# Antibody substitutions against a RidA family protein

A lone lysine, just past two histidines and a glycine, stands out in a patch of otherwise neutral and acidic loops on a RidA family protein from Actinomycetes. That protein is the target here, and the binder is an antibody Fv.

Target sequence: MSRRSIEIPGLHHGKAPIPQASLVGPLLVSSGINGLDPDSGTVPETVDGQVSLIFSNIGRILEAAGGAVGDIAKLTFFVRDRAARAVIDPHWVAMFPDAASRPARHTLEQPLADPLLIQCELIAYVAAL

Starting design: VH: EVQLVQSGAEVKKPGSSVKVSCKASGGTFGDFIISWVRQAPGQGLEWMGVIIVSDGKTNYAQKFQGRVTITADESTSTAYMELSSLRSEDTAVYYCAREYYRSYLLDYWGQGTLVTVSS VL: NFMLTQPHSVSESPGKTVTISCTRSSGSIGGEYVQWYQQRPGSAPTTVIYEDKNRPSGVPDRFSGSIDSSSNSASLTISGLKTEDEADYYCQSYDSDLDIIVFGGGTKLTVL

Folding the sequences together gives this model.
């Protein structure tokens, strides 16, 4: 079987029977990525804090899969309020500074369970595999 | 390091109310989830309720619904538990504890506050 | 709506192994994480096992946790028993239907 579940210590999703991400050959697809600090077990009160942690957690997932930022094909953001897009933008530009080489991005407004203000999903093609 | 320091012991009469405080230091209090747990003399641990400090949302064990109110004040980094209509069986040590998101581990505990209800 | 049942007391000699059970009355024990707390007289509980089987920093590796689906129970095992292990031990899980934390009744461990 070529499918492998990715788990990140401290970035748990409770006992729901889902992994943090799934790797099928070079294709990496995540479950919901939250602004959870895996060291402290807390979700920041602010959207800026949650966004900062989402981008850090993307890095953790890529590392666990043997991938890199350059392997990201798409990020999808789920937000309670579309104003969060302005908070995402500086982190997005910092991670993807070359305008000619950015992944796809889409932002959807929807309810999220407390205390989440924002959630992300990742699709990546891990070229090294 | 997160620390939770609770208010001192209290002696109360039946029918009155008590409000126990739990002051946090270390970490960012606005990010905390705080549970309250009590323990009657010689008895086990009994969960009372929880507050998500960031939005003030609470949930209470059915046994205490209508008598317990859990609150938080971010400006003082302090959580509170108020129990009303006190009875002698409410004599217990009351603990606050911080809850780890989604695992429900109570990873930091206050020292406990003895509340004695007697006539 | 479920209970966690522990033996009221267990005892064993230094150097031996003891196992404390925690049986869930309804629903699956494996459906939510189980935590284990140690409490000495006059003190707040402290974590000895979290997330079924993990040890916090500073907890000796002679403490271990396990889940048994067939008996619908969790277990805390303490090997190489020492006199300082004498304490009360509580298991804890979560009721996702009511969104509440549930404790076991507690087990008094005596080391003789």
């Amino acid at each position: 079987m070529s499918r492998r579940s990715i788990e990140i210590p401290g970035l748990h999703h409770g006992k729901a029977p889902i992994p943090q991400a799934s790797l099928v050959g070079p294709l990496l697809v995540s479950s919901g990525i939250n602004g959870l600090d895996p060291d402290s077990g807390t979700v920041p009160e602010t959207v800026d804090g949650q966004v900062s942690l989402i981008f850090s957690n993307i890095g953790r997932i890529l590392e666990a899969a043997g991938g890199a930022v350059g392997d990201i094909a798409k990020l999808t953001f789920f937000v309670r309020d579309r104003a969060a897009r302005a908070v995402i933008d500086p982190h997005w530009v910092a991670m993807f500074p070359d305008a000619a080489s950015r992944p796809a991005r889409h932002t959807l407004e929807q309810p999220l369970a407390d205390p989440l203000l924002i959630q992300c999903e990742l699709i990546a093609y891990v070229a090294a595999l | 390091e997160v620390q939770l320091v609770q208010s001192g012991a209290e002696v109360k009469k039946p029918g009155s109310s008590v409000k126990v405080s739990c002051k946090a230091s270390g970490g960012t209090f606005g990010d905390f989830i705080i549970s309250w747990v009590r323990q009657a003399p010689g008895q086990g641990l009994e969960w009372m309720g929880v507050i998500i400090v960031s939005d003030g949302k609470t949930n209470y064990a059915q046994k205490f619904q209508g008598r317990v109110t859990i609150t938080a004040d971010e400006s003082t980094s302090t959580a509170y538990m108020e129990l009303s209509s006190l009875r002698s069986e409410d004599t217990a040590v009351y603990y606050c504890a911080r809850e780890y998101y989604r695992s429900y581990l109570l990873d930091y505990w206050g020292q406990g506050t003895l509340v004695t209800v007697s006539s | 709506n479920f209970m966690l049942t522990q033996p009221h007391s267990v005892s064993e000699s230094p150097g031996k192994t003891v196992t404390i059970s925690c049986t869930r009355s309804s629903g699956s024990i494996g459906g939510e994480y189980v935590q284990w707390y140690q409490q000495r007289p006059g003190s707040a509980p402290t974590t000895v096992i979290y997330e079924d089987k993990n040890r916090p920093s500073g907890v000796p590796d002679r403490f271990s946790g396990s889940i048994d689906s067939s008996s619908n129970s969790a277990s805390l095992t303490i090997s190489g028993l020492k006199t300082e292990d004498e304490a009360d031990y509580y298991c804890q899980s979560y009721d996702s239907d009511l969104d509440i934390i549930v404790f076991g009744g507690g087990t008094k461990l005596t080391v003789l």

The structures and all effects on binding are a prediction model's estimates, presumably sensible but never measured. Binder residues carry H: for the heavy chain or L: for the light chain, while target residues have no prefix, so H12 is a target histidine and K15 is the lysine. Numbering runs sequentially along each chain and follows no antibody scheme. Each design is made from the current lead, the best so far, and compared with it.

Design 1. L:E51N and L:D52E alter adjacent acids in CDR-L2 of the starting design, where L:E51 grazes H12 and L:D52 forms a salt bridge with K15. The variant is predicted to bind more weakly and is set aside. It has no reliable pose to inspect. A longer acid may fit K15 less well, but the loss of charge next door could equally be responsible.

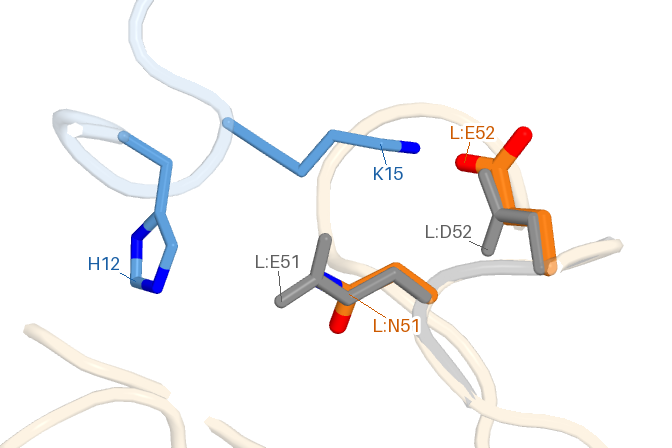
L:E51N and L:D52E are laid onto the starting pose, with old side chains in gray, new ones in orange, and target residues H12 and K15 in blue. Only one of the repeated predictions is pictured each time, with dashes for its possible hydrogen bonds; the text goes by what most predictions agree on, which may be fewer bonds.

Design 2. H:S54L enlarges a CDR-H2 serine that rests against E45, and H:D107S removes a CDR-H3 acid at the edge of S40. The result is a predicted loss, so the starting design remains the current lead. The complex cannot be placed with confidence. Leucine may be a poor neighbor for a carboxylate, although its effect is not isolated.

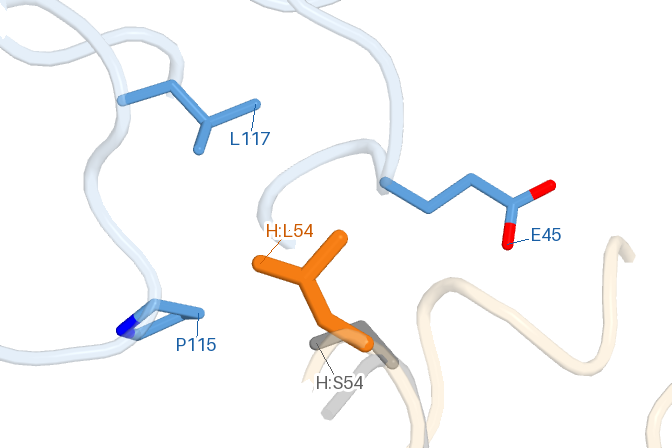
H:S54L is shown with target residues E45, P115 and L117.

Design 3. L:Y33W exchanges one aromatic for another in CDR-L1, where the tyrosine lies against G14 and K15. This design is predicted to bind more tightly and becomes the current lead. Tryptophan covers the same two residues, and the backbone of L:E32 gains a hydrogen bond to K15. Glycine leaves the target's main chain exposed, and a broader ring plausibly makes better use of that surface.

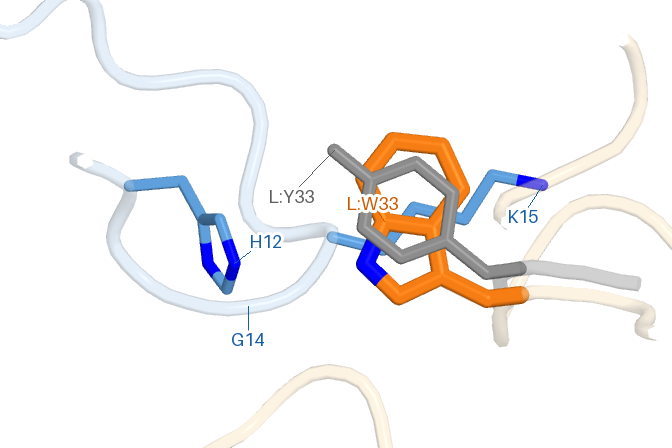
L:Y33W is shown with target residues H12, G14 and K15.

Design 4. H:F32P replaces a CDR-H1 ring that brushes T42, while L:E51T shortens the side chain near H12. A large predicted loss follows, and neither is kept. No dependable pose emerges, and such faint original contacts do not explain the result. Proline may distort the loop by restricting its backbone.

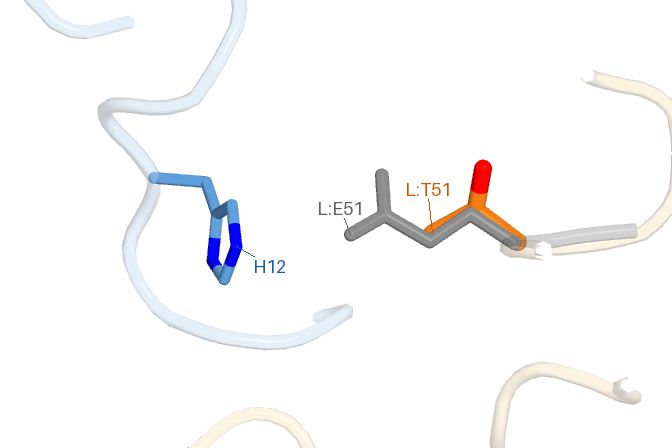
L:E51T is overlaid on the current lead's pose beside target residue H12.

Design 5. H:R98S and H:Y101R both fall in CDR-H3. H:R98 donates a hydrogen bond to the S40 backbone, while H:Y101 nestles against L36, V43 and P115 and pairs its main chain with that of G41. The variant is far inferior by the score and is dropped. Its placement is uncertain, but a charged group probably suits that hydrophobic patch poorly, and serine is likely too short to reach S40.

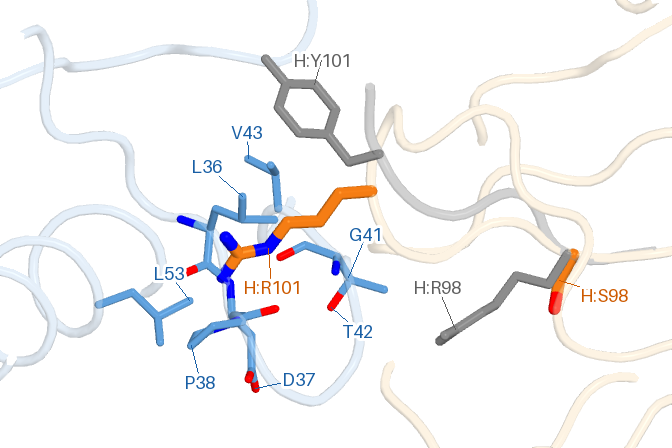
H:Y101R and H:R98S are overlaid on the current lead's pose among target residues including L36, P38, G41 and V43.

Design 6. H:G30Y adds a ring to a CDR-H1 glycine that scarcely meets E45, and H:R102H replaces a CDR-H3 arginine lying along H13 and G14. Binding is predicted to be much weaker, and the current lead stands. With no trustworthy pose, the cause is open: the first loop may need glycine's flexibility, or a rigid ring may fit poorly beside G14.

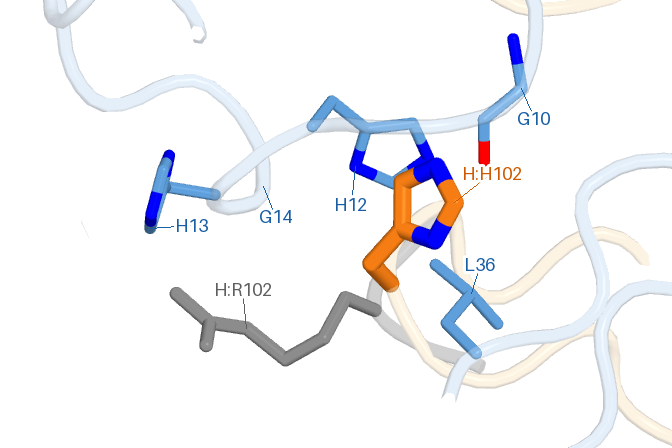
H:R102H is overlaid on the current lead's pose near target residues H12, H13 and G14.

Design 7. H:F32V trims the ring near T42, and L:G30K adds a side chain to a CDR-L1 glycine whose backbone hydrogen bonds to K15. The pair is predicted to be highly damaging and is discarded. The model settles on no clear arrangement. Repulsion between the two lysines is one possibility, and loss of the phenylalanine's support within the antibody is another.

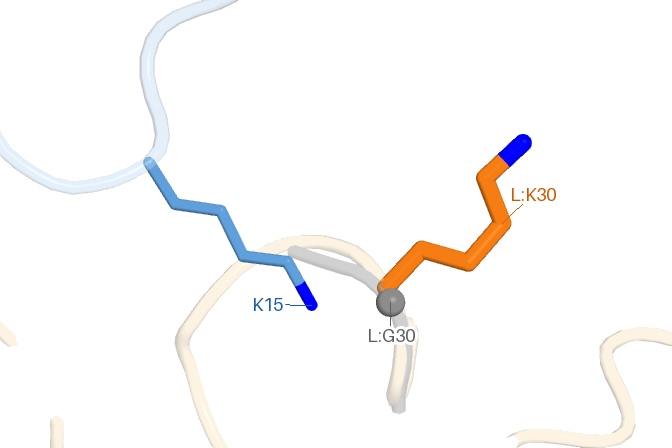
L:G30K is overlaid on the current lead's pose beside target residue K15.

Design 8. H:F32Q makes the position near T42 polar, and L:E51F makes the one near H12 aromatic, each replacing a residue in only glancing contact. The predicted loss is large, leaving the current lead in place, and the pose is unresolved. Every substitution at either position has come in an inferior design, which suggests structural roles, but neither position is changed alone.

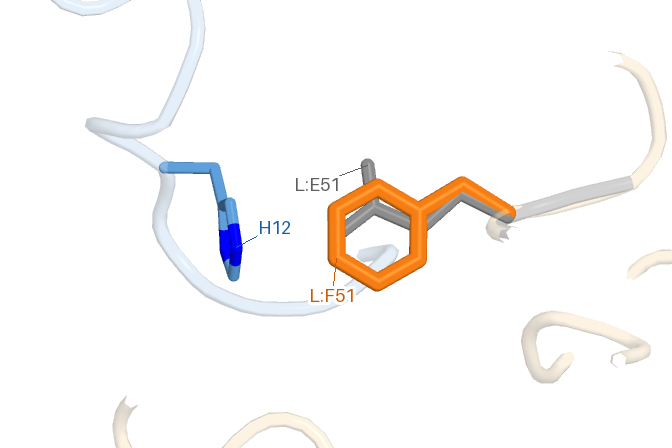
L:E51F is overlaid on the current lead's pose beside target residue H12.

Design 9. H:D31V replaces a CDR-H1 aspartate that lies against T42, V43 and P44 and hydrogen bonds to the backbone of E45, close to that residue's negative charge. The variant is predicted to bind far more weakly and is not kept. No reliable new contacts can be read. Because the substitution is isolated, it suggests that the aspartate's hydrogen bond and fit outweigh any repulsion from E45.

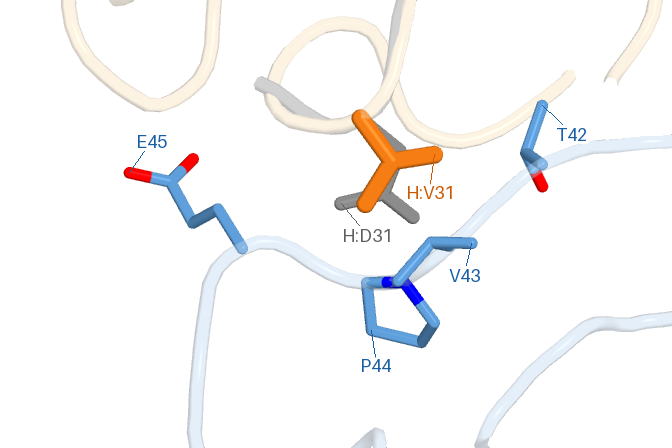
H:D31V is overlaid on the current lead's pose with target residues T42, V43, P44 and E45.

Design 10. H:G30K puts a positive charge on the glycine at the fringe of E45. By the score it is far inferior, so glycine stays. The pose is uncertain, and the contacts offer no explanation, since opposite charges should attract. Together with design 6, this hints that the loop needs a backbone shape or a tight space that suits glycine.

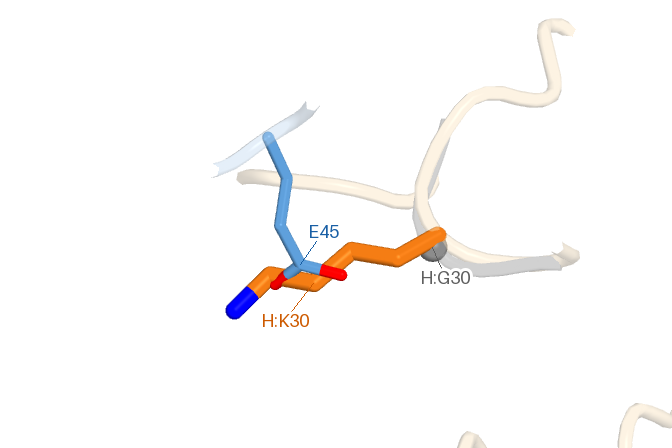
H:G30K is overlaid on the current lead's pose beside target residue E45.

Design 11. H:D55S neutralizes a CDR-H2 acid close to D114, and L:G31S adds a small side chain in marginal contact with K15. The predicted gain is large, and both pass into the current lead. The serines only skim D114 and K15, respectively. H:I52 now rests against D114, while H:K57 loses its salt bridge to it. Relief of repulsion between the acids is a likely reason, although the light chain substitution may contribute.

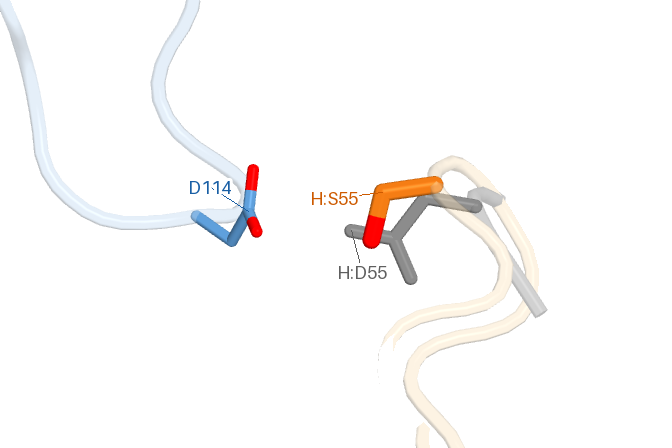
H:D55S is shown with target residue D114.

Design 12. H:D31S shortens the aspartate that contacts P44 and the E45 backbone. H:R102F replaces the arginine, which in this lead hydrogen bonds to the H13 backbone and leans on G14. Together they are predicted to be severely damaging, and neither is retained. There is no credible pose, but the result agrees with a need for aspartate at H:31, and a phenylalanine side chain cannot donate a hydrogen bond.

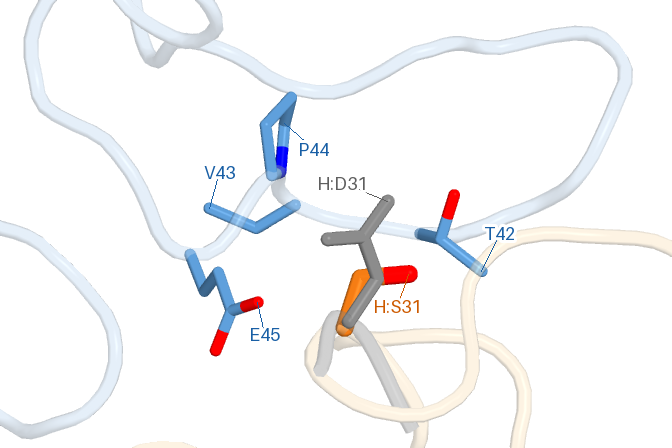
H:D31S is shown with target residues T42, V43, P44 and E45.

Design 13. H:Y100R replaces a CDR-H3 ring lying over S40 and G41, and L:I29Q changes a CDR-L1 residue that hardly reaches K15. The design is far superior by the score and becomes the current lead. Arginine keeps the packing and adds hydrogen bonds to the backbones of D39 and S40, while glutamine stays peripheral. A guanidinium group suits the carbonyls of an acidic loop, so arginine seems the likelier contributor, though the two are not separated.

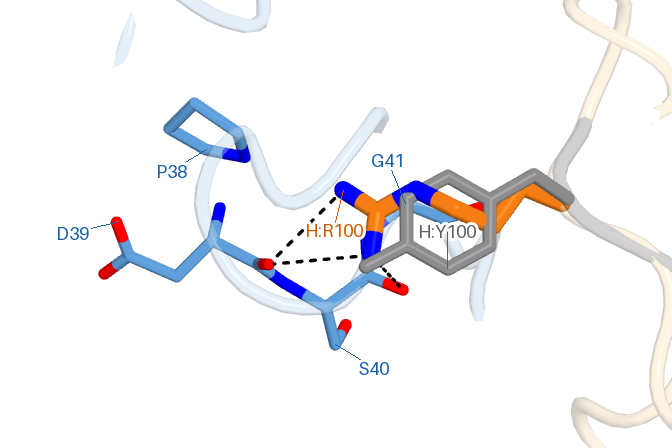
H:Y100R is shown with target residues P38, D39, S40 and G41.

Design 14. H:R102Q removes the charge beside H13 and G14, and L:G30D puts an acid where the glycine backbone bonds to K15. The pair is predicted to be tolerated, with about the same binding, and the current lead is unchanged. Glutamine hydrogen bonds to the G14 backbone, and L:D30 preserves the main chain bond to K15. Unless opposing effects cancel, neither the arginine's charge nor this glycine appears essential.

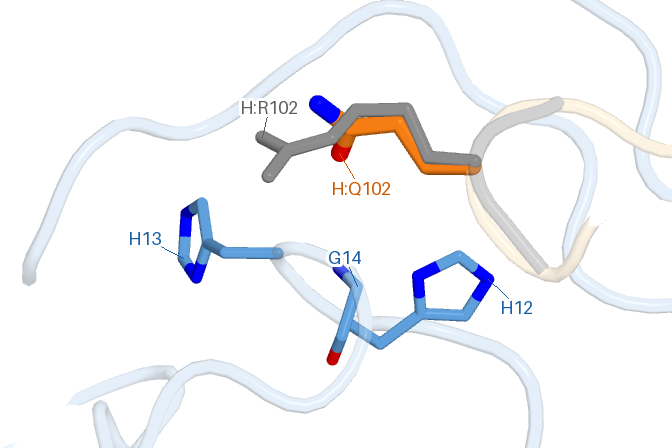
H:R102Q is shown with target residues H12, H13 and G14.

Design 15. H:R100S and H:R102N shorten two arginines, the first bonded to the D39 and S40 backbones and the second to that of H13. Weaker binding is predicted, so both arginines stay. Serine merely grazes G41, asparagine rests on G14, and L:E51 picks up a hydrogen bond to H12. The shorter side chains apparently cannot reach the carbonyls, and the new bond does not seem to compensate.

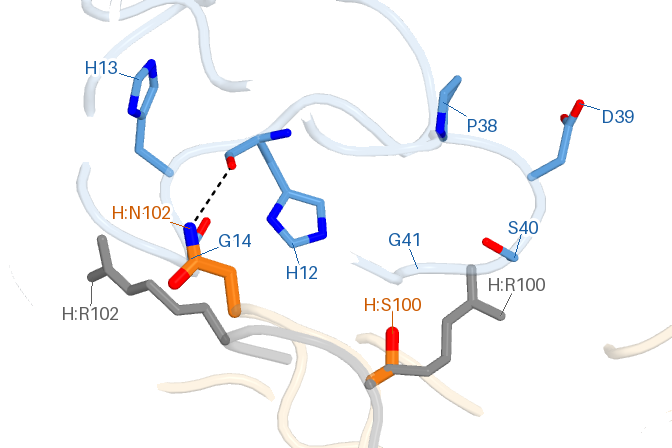
H:R102N and H:R100S are shown with target residues H12 to G14 and P38 to G41.

Design 16. H:Y101A removes the ring seated among L36, V43, P115 and L116, at a position whose backbone bonds to H12 and G41. L:D52Y replaces the salt bridge partner of K15. The outcome is a large predicted loss, and the variant is set aside. Although its pose is undetermined, an emptied hydrophobic patch and a lost ion pair are both plausible causes.

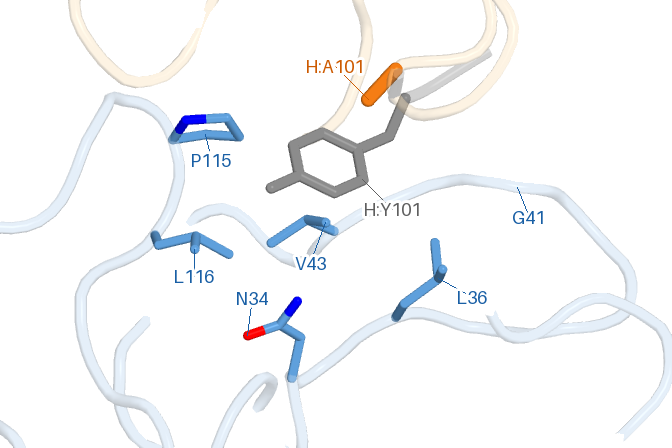
H:Y101A is overlaid on the current lead's pose among target residues including L36, V43, P115 and L116.

The best of the series is design 13, which carries H:D55S, H:Y100R, L:I29Q, L:G31S and L:Y33W. It is predicted to bind far more tightly than the starting design, and its interface is modelled with confidence.

Final design: VH: EVQLVQSGAEVKKPGSSVKVSCKASGGTFGDFIISWVRQAPGQGLEWMGVIIVSSGKTNYAQKFQGRVTITADESTSTAYMELSSLRSEDTAVYYCARERYRSYLLDYWGQGTLVTVSS VL: NFMLTQPHSVSESPGKTVTISCTRSSGSQGSEWVQWYQQRPGSAPTTVIYEDKNRPSGVPDRFSGSIDSSSNSASLTISGLKTEDEADYYCQSYDSDLDIIVFGGGTKLTVL

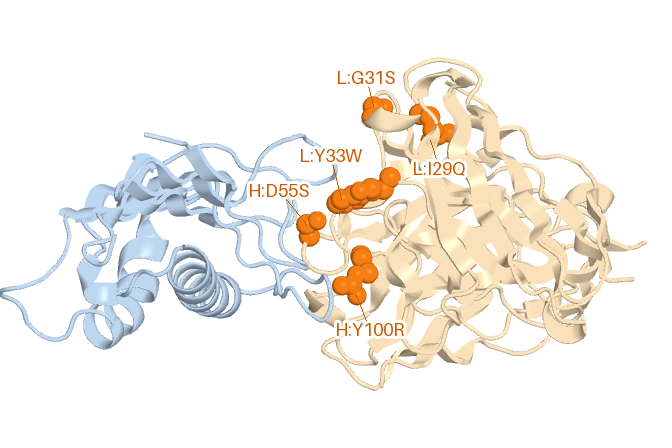
The whole final complex shows the target in pale blue and the binder in pale orange, with side chains that differ from the start as orange spheres.

Against this target, the predictions favor a CDR-H3 that combines an aromatic anchor with long hydrogen bond donors. H:Y101 covers L36, V43, P115 and L116, while H:R98 and H:R100 reach the backbone around D39 and S40. At H:102, arginine or possibly glutamine serves the backbone at H13 and G14. Around K15, the favored arrangement is tryptophan at L:33, aspartate at L:52 and a main chain hydrogen bond from L:30.

Near the target's acids, the predictions favor a small neutral residue at H:55, facing D114, yet keep the hydrogen bonding aspartate at H:31 and glycine at H:30, beside E45. Charge matching alone is therefore a poor guide. On the less certain evidence of paired substitutions, they also advise against rings at H:102, a very short side chain at H:100, leucine at H:54, lysine at L:30, and replacing H:F32 or L:E51 merely because they make little contact.